# Fitting a minibinder to PRTRC system protein E

A tryptophan sits on a helix of PRTRC system protein E from Megamonas, its broad aromatic ring surrounded by acidic, polar and greasy neighbours. That patch is the target for a 64-residue minibinder.

Target sequence: MSNVTINKIKYQESSGKLTIEYMRTNENKKPSYHTSIFNDEPAPEFFTALKNLTKPTLNILGLGALLIKRIKPYAVSFKYAEDKTMSAVISSMFYVPSADREIVVNTPLMKCPSDEVEASQAGFFNQEAVDALWAFEQEARKYLDGKRNQISLFGEDTEAETTANDVSVVDVPKPNNVVQMPTVAQ

Starting binder: SLTPEEEKEFLHFFRREIMRYPGEYPEAMQNPEEYLEENLDYWLDRFDEYLARKGRPRAGRRRR

In silico complex, binder last:
């Protein structure tokens, strides 16, 4: 059993590619570093976790709640300080209507709060952000372990079961009938 | 022994602590449910200490 430390999770909506940067360590081995690009669609819970980064990102950037539909988080970069504490940057696409263009907007590097720091202090994630980052990081781990979008209502098992164990290369996906239809957002 | 509100706060505390030091808790990051089950008394003790430091001793705390 190997220990995984995730350094970056990036989902590119335009290509459907998921990039995960991570380090594997075993007690008896030197660490190995991986940047893996996956073509298999993540499970719906991954996208829910990604979407839940939206409100924390708006709050960190000081943007008004009316802008929630213009901002789409797509990546988190994790940094680990010398004292092992986690910090992160949340990256989003922000739609600028007057330009009909999206731009990249990054949060500042924000720290995870400690017992001595209230979650609302400047420079630190609040609890909503911590919970959202937790869920997103956990879904990326489940994806690394083989979790995929499994829409059995469309008549086929996904090939994710077979490809999940060997996903460091571009897969030739066999899309199930309709990939992202089980959830209707309101 | 935890009330529903205490359980929610406990899980927030646990996730916050693990996310602060993920490299120190690789088993918790890998399988948090199993890790928590195996280490529950340790984390409940830490939670009780945390609440005591905040002046909010746990309502369901044992009196022993």
């Amino acid at each position: 059993m190997s220990n995984v430390t995730i350094n970056k999770i990036k989902y590119q909506e335009s290509s459907g590619k998921l990039t995960i940067e991570y380090m594997r360590t075993n007690e008896n081995k030197k660490p190995s570093y991986h940047t893996s690009i996956f073509n298999d669609e993540p499970a719906p819970e991954f996208f829910t976790a990604l979407k839940n980064l939206t409100k924390p990102t708006l709050n960190i950037l000081g943007l008004g709640a009316l802008l929630i539909k213009r901002i789409k988080p797509y990546a988190v970069s994790f940094k680990y300080a010398e004292d092992k504490t986690m910090s992160a940057v949340i990256s989003s696409m922000f739609y600028v209507p007057s330009a009909d263009r999206e731009i990249v907007v990054n949060t500042p590097l924000m720290k995870c709060p400690s017992d001595e720091v209230e979650a609302s202090q400047a420079g630190f994630f609040n609890q909503e952000a911590v919970d959202a980052l937790w869920a997103f990081e956990q879904e990326a781990r489940k994806y690394l372990d083989g979790k995929r979008n499994q829409i059995s209502l469309f008549g086929e098992d996904t090939e994710a079961e077979t490809t999940a164990n060997d996903v460091s290369v571009v897969d030739v996906p066999k899309p199930n009938n309709v990939v992202q239809m089980p959830t209707v957002a309101q | 022994s935890l009330t529903p509100e205490e359980e929610k706060e406990f899980l927030h505390f646990f996730r916050r602590e693990i996310m602060r030091y993920p490299g120190e808790y690789p088993e918790a990051m890998q399988n948090p449910e199993e890790y928590l089950e195996e280490n529950l008394d340790y984390w409940l003790d830490r939670f009780d200490e945390y609440l005591a430091r905040k002046g909010r001793p746990r309502a369901g705390r044992r009196r022993r």

The tryptophan is the target's Trp134. Each step makes one or more swaps in the parent, the best binder so far. All structures and outcomes here are computed, not measured, so real binding may differ.

## Step 1: I18V and R62P

Problem: Ile18, in the binder's first helix, rests against target Trp134, while Arg62 in its tail has no lasting contact. Do I18V and R62P damage the predicted interface?

Solution: No, they are predicted to benefit binding, and both carry forward. The smaller Val18 still meets Trp134, and Pro62 has no steady partner. The contacts do not explain the gain, and neither swap can take sole credit.

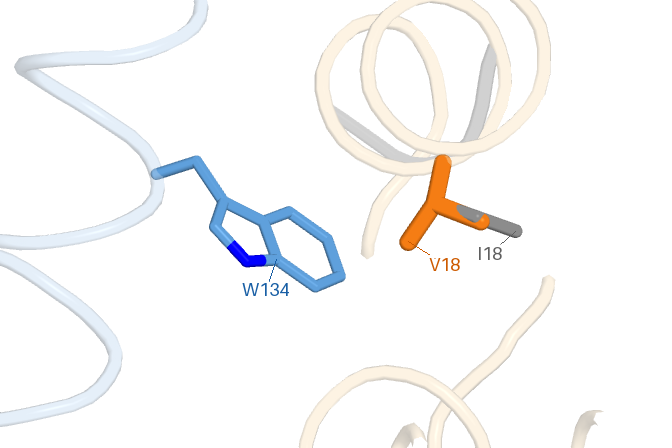
I18V beside target Trp134, with the old side chain gray, the new one orange and target residues blue. Only one of the repeated predictions is pictured each time, with dashes for its possible hydrogen bonds; the description keeps to bonds found in a majority of the models.

## Step 2: A28G

Problem: Ala28, in the binder's second helix, only grazes target Trp134. Would A28G strengthen the modelled grip?

Solution: No, the predicted grip weakens, and the parent stays. Gly28 still grazes the ring, but contacts shift elsewhere: binder Phe14 leaves Trp134, and binder Pro22 leaves target Met86. Glycine's flexibility may unsettle the helix.

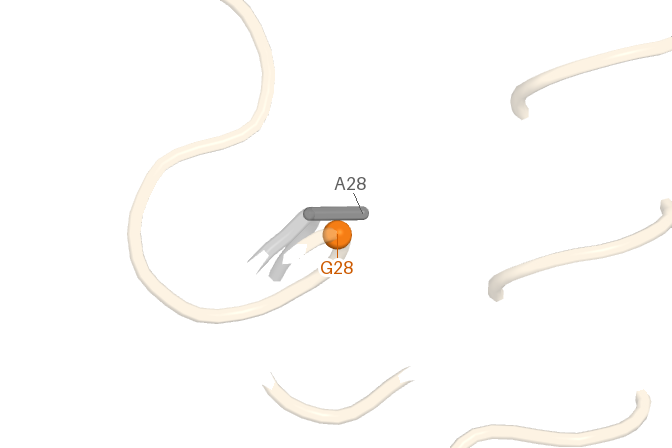
A28G, with no target residue close enough to draw.

## Step 3: R16A and E24P

Problem: Arg16, in the binder's first helix, touches target Pro113, pairs with Glu116 and hydrogen-bonds to Gln127. Binder loop residue Glu24 forms a salt bridge with target Lys84. Could R16A and E24P tighten the predicted hold?

Solution: No, the computed hold is far looser, and both are dropped. Ala16 merely brushes target Cys112 and Val130, and Pro24 has no steady contact. Losing the charge pairs probably hurts, though the swaps cannot be judged separately.

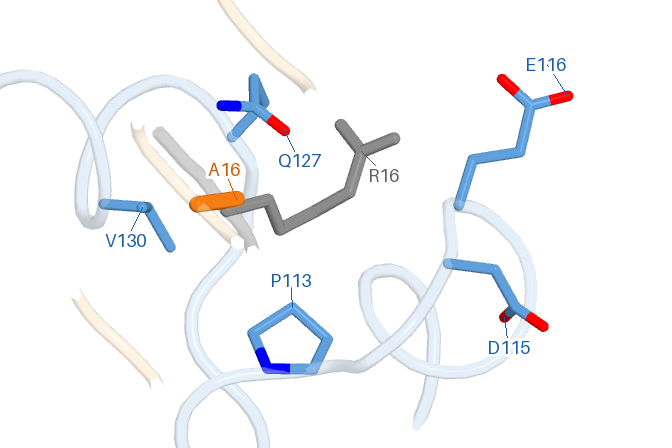
R16A with target Pro113, Asp115, Glu116, Gln127 and Val130.

## Step 4: H12R and M29E

Problem: The binder's first-helix His12 lies against target Gln127 and hydrogen-bonds to Asp131. Its second-helix Met29 touches target Glu137 and Arg141, with a backbone hydrogen bond to Gln138. Do H12R and M29E harm the modelled interface?

Solution: Yes, predicted binding suffers badly, so the parent stands. The binder can no longer be placed reliably. Glu29 may be repelled by target Glu137, or Arg12 may be too long for the histidine's spot.

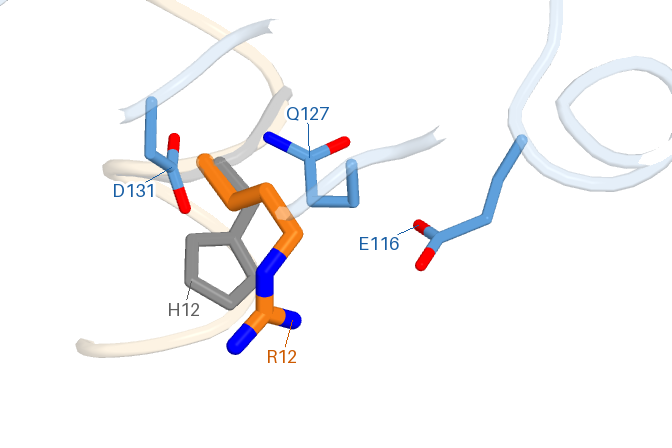
H12R overlaid on the parent's pose, with target Glu116, Gln127 and Asp131.

## Step 5: Y21I

Problem: Tyr21, in the loop after the binder's first helix, lies across target Lys84 and Thr85. Would Y21I strengthen the predicted grip?

Solution: Yes, computed binding strengthens, making this the new parent. Ile21 touches only Thr85, and binder Gln30 loses a hydrogen bond to target Asp145. The contacts do not explain the gain, but the loop may sit more comfortably without a bulky ring.

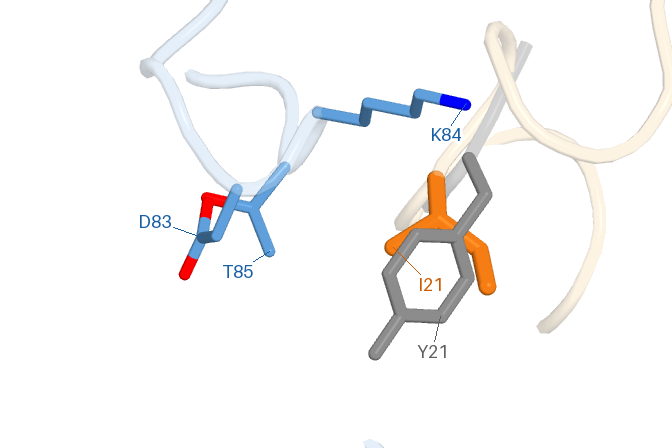
Y21I with target Asp83, Lys84 and Thr85.

## Step 6: R15L and E24H

Problem: Arg15, in the binder's first helix, pairs with target Asp131 and leans on Trp134. Binder Glu24 pairs with target Lys84. Could R15L and E24H give a tighter modelled hold?

Solution: No, a much looser hold is predicted, and neither is kept. No dependable arrangement of the complex emerges. Leucine is uncharged and histidine is not acidic, so both salt bridges are presumably lost, and either could matter.

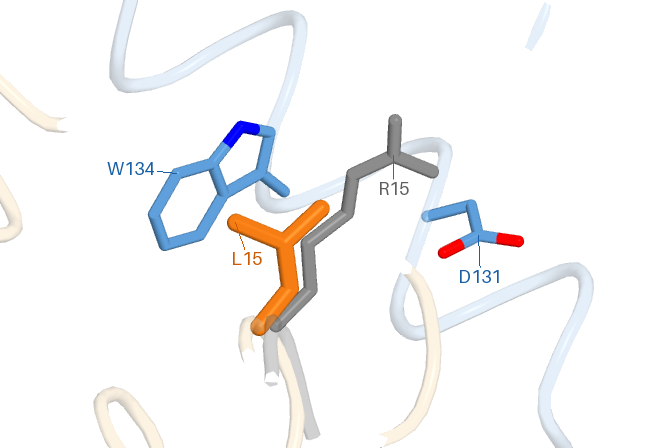
R15L overlaid on the parent's pose, with target Asp131 and Trp134.

## Step 7: E17N

Problem: Glu17, in the binder's first helix, has no steady contact, though target Asp115 is nearby. Does E17N damage the computed interface?

Solution: No, binding is expected to benefit, and the swap joins the parent. Asn17 hydrogen-bonds to Asp115, which also gains contact with binder Phe13 and a salt bridge with binder Arg16. Removing a negative charge probably lets the helix settle against this acidic target loop.

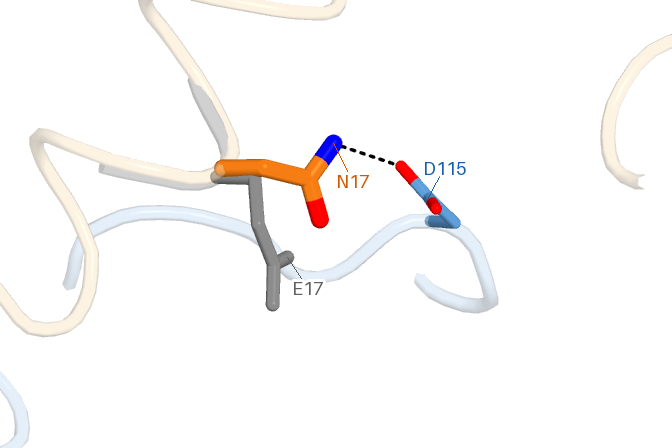
E17N beside target Asp115.

## Step 8: R61A

Problem: Arg61, in the binder's tail, makes no lasting contact with the target. Would R61A strengthen the modelled grip?

Solution: No, predicted binding stays roughly where it was, and the parent is retained. Ala61 has no partner either, and a new salt bridge from binder Arg53 to target Glu116 brings no clear gain. This position seems to contribute little.

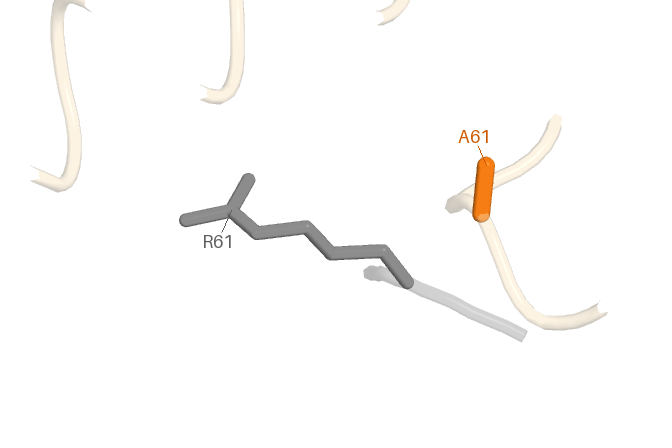
R61A, with no target residue near enough to show.

## Step 9: N17R

Problem: Binder Asn17 hydrogen-bonds to target Asp115. Could N17R tighten the computed hold?

Solution: No, the predicted hold stays similar, so Asn17 remains. Arg17 forms a salt bridge with Asp115, while binder Phe13 loses its contact there. Since neutral and positive side chains fare alike, avoiding a negative charge appears to be what counts.

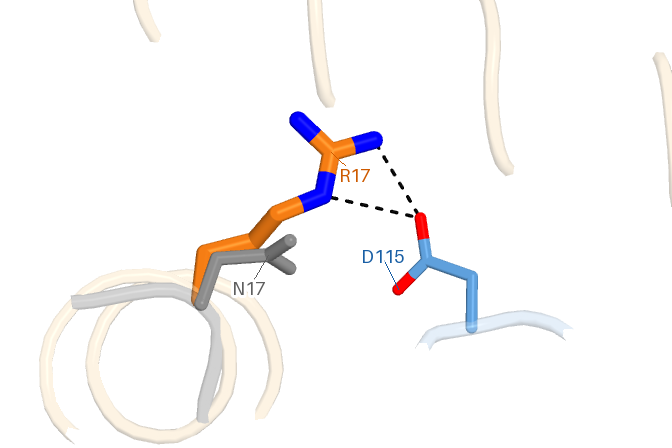
N17R beside target Asp115.

## Step 10: M29S

Problem: Binder Met29 now rests on target Trp134 and Glu137, with its backbone hydrogen bond to Gln138. Does M29S harm the predicted interface?

Solution: Yes, modelled binding suffers, and Met29 stays. Ser29 keeps the backbone bond but loses the contacts with Trp134 and Glu137. Serine is probably too short and polar to cover this face of the target helix.

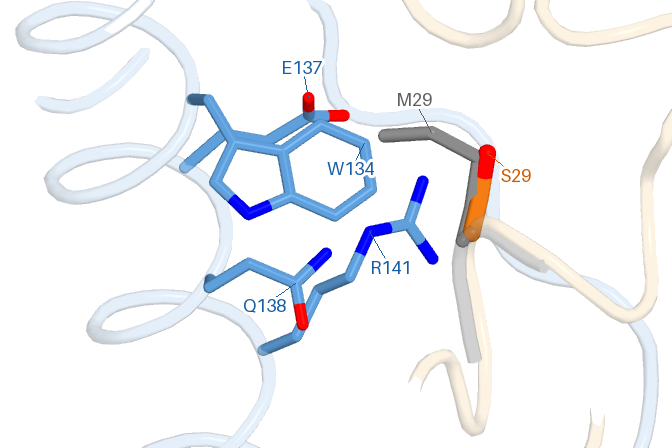
M29S with target Trp134, Glu137, Gln138 and Arg141.

## Step 11: H12K and R16V

Problem: Binder His12 hydrogen-bonds to target Gln127 and Asp131, while binder Arg16 engages target Pro113, Asp115 and Gln127. Would H12K and R16V strengthen the computed grip?

Solution: No, the predicted grip weakens sharply, and both are discarded. The binder's placement becomes uncertain. Valine cannot supply arginine's polar bonds, and lysine may not match histidine's geometry, but the blame cannot be divided.

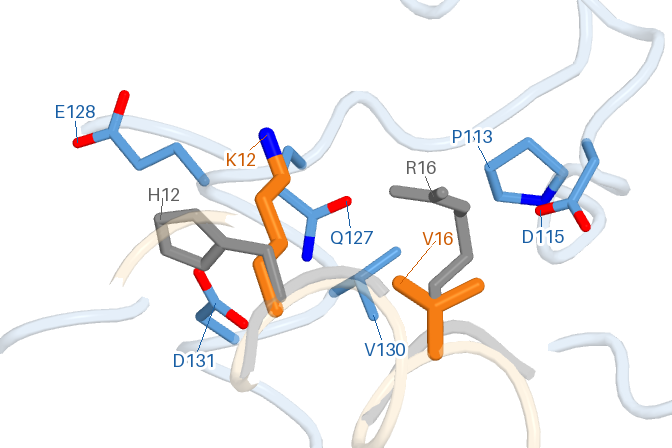
R16V and H12K overlaid on the parent's pose, near target Pro113, Asp115, Gln127 and Asp131.

## Step 12: E24W

Problem: Binder Glu24 lies along target Lys84 and pairs with its charge. Could E24W give a tighter predicted hold?

Solution: No, the expected hold is far looser, so Glu24 stays. The model finds no convincing way to seat the binder. This lone swap suggests that the salt bridge matters, although tryptophan's bulk could also disturb the loop.

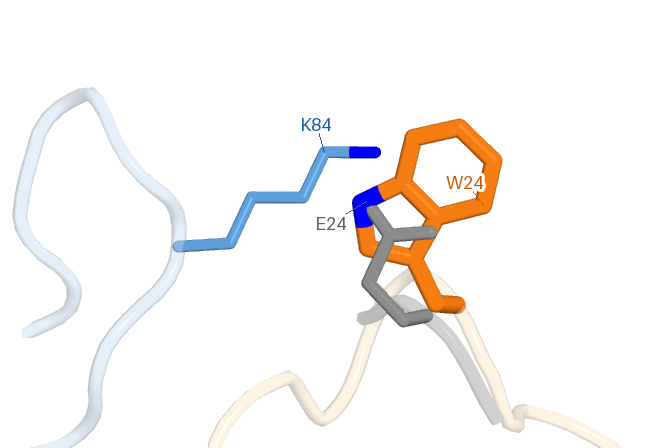
E24W overlaid on the parent's pose, beside target Lys84.

## Step 13: M29Y

Problem: Binder Met29 spans target Trp134 and Glu137. Does M29Y damage the modelled interface?

Solution: Yes, predicted binding suffers greatly, and the swap is dropped. Tyr29 keeps methionine's contacts and adds target Arg141, while binder Met19 loses touch with Glu137. That hardly explains so large a fall, but a rigid ring may fit less well than a flexible chain.

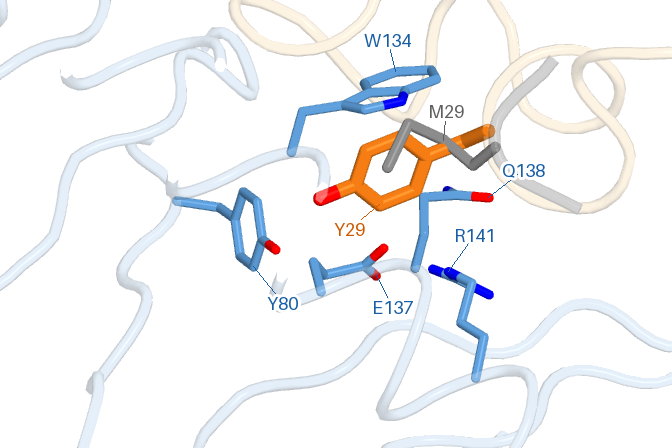
M29Y with target Tyr80, Trp134, Glu137, Gln138 and Arg141.

## Step 14: R16Y

Problem: Binder Arg16 touches target Pro113, forms a salt bridge with Asp115 and hydrogen-bonds to Gln127. Would R16Y strengthen the predicted grip?

Solution: No, the computed grip is much weaker, and Arg16 remains. Tyr16 touches the same residues plus target Val130, and bonds to the Gln127 backbone. However, the salt bridge is gone, and binder Phe13 and Asn17 also let go of Asp115. Arginine's charge may hold that cluster together.

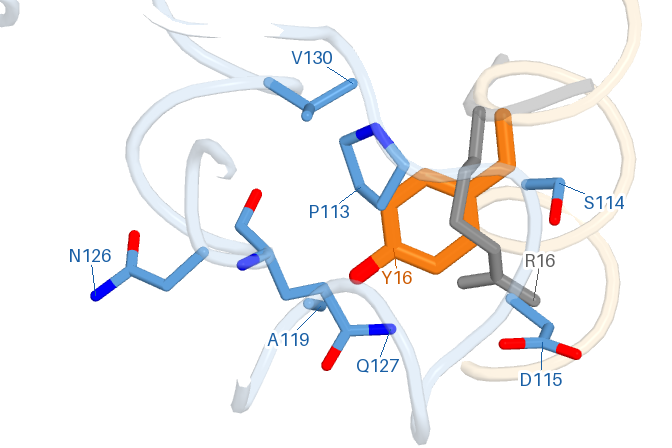
R16Y near target Pro113, Asp115, Gln127 and Val130.

## Step 15: M19A

Problem: Met19, in the binder's first helix, nestles among target Phe78, Met86, Leu133, Trp134 and Glu137. Could M19A tighten the modelled hold?

Solution: No, a far looser hold is predicted, and the parent stays. There is no trustworthy placement for the binder. Alanine probably leaves a void in this largely hydrophobic pocket between the target's strands and helix.

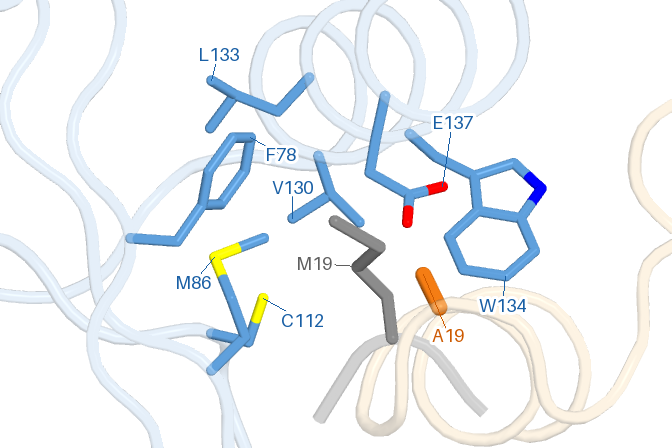
M19A near target Phe78, Met86, Leu133, Trp134 and Glu137.

## Step 16: M19F and A28V

Problem: Binder Met19 occupies that pocket, and binder Ala28 skims target Trp134. Do M19F and A28V harm the computed interface?

Solution: Yes, binding is expected to suffer severely, and neither carries forward. The modelled complex is too uncertain to read contacts from. Phenylalanine may be too wide for the pocket, or branched valine may strain the second helix.

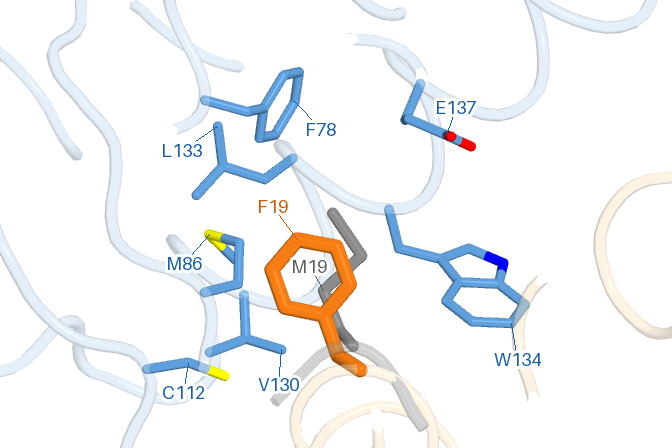
M19F overlaid on the parent's pose, near target Phe78, Met86, Leu133 and Trp134.

## Step 17: I21R

Problem: Binder Ile21 rests against target Thr85. Would I21R strengthen the modelled grip?

Solution: No, predicted binding is about unchanged, and Ile21 stays. Arg21 pairs with target Asp83, touches Lys84 and hydrogen-bonds to Thr85, while binder Pro22 loses target Met86. The new bonds may only repay the cost of pinning down a long, well-hydrated side chain.

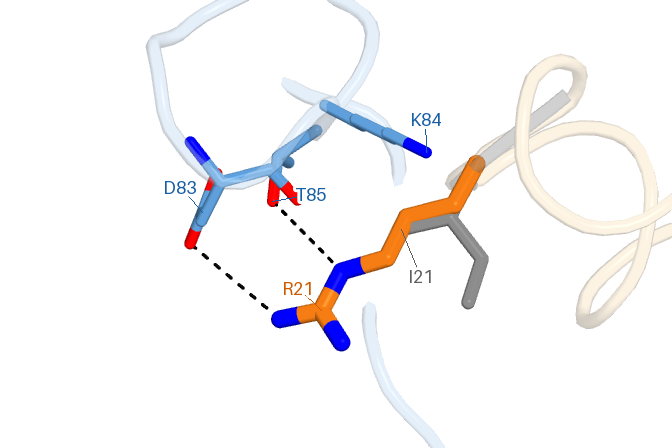
I21R with target Asp83, Lys84 and Thr85.

## What this target wants

The best design is the parent from step 7, carrying E17N, I18V, Y21I and R62P. It is predicted to bind far better than the start, with a confidently modelled interface.

Final binder: SLTPEEEKEFLHFFRRNVMRIPGEYPEAMQNPEEYLEENLDYWLDRFDEYLARKGRPRAGRPRR

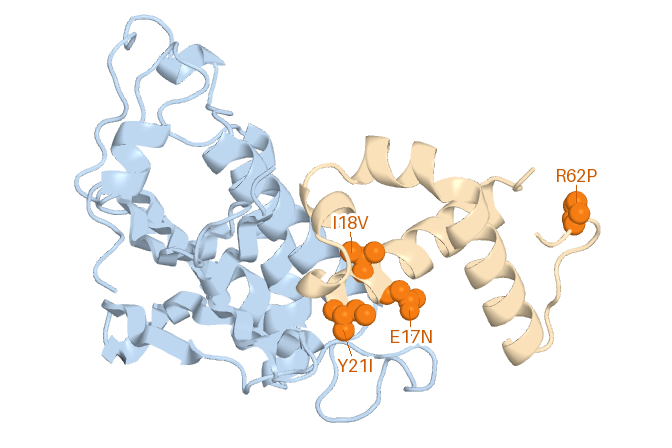
The final complex, with the target pale blue, the binder pale orange and side chains that differ from the start as orange spheres.

Around target Trp134, the predictions favor flexible hydrophobic side chains: binder Met19 in the pocket and Met29 across the helix, with Val18 against the ring. At the rim they favor complementary charges, pairing binder Arg16 with target Asp115 and binder Glu24 with target Lys84. Binder His12 and Arg15, both facing target Asp131, also look worth keeping, though they change only in paired swaps.

Binder position 17 does well with asparagine or arginine, and position 21 with isoleucine or arginine. The predictions argue against an acid at 17, glycine at 28, small side chains at 19 or 29, and the bulky aromatics tried at 16, 21, 24 and 29, even where a ring touches more of the target.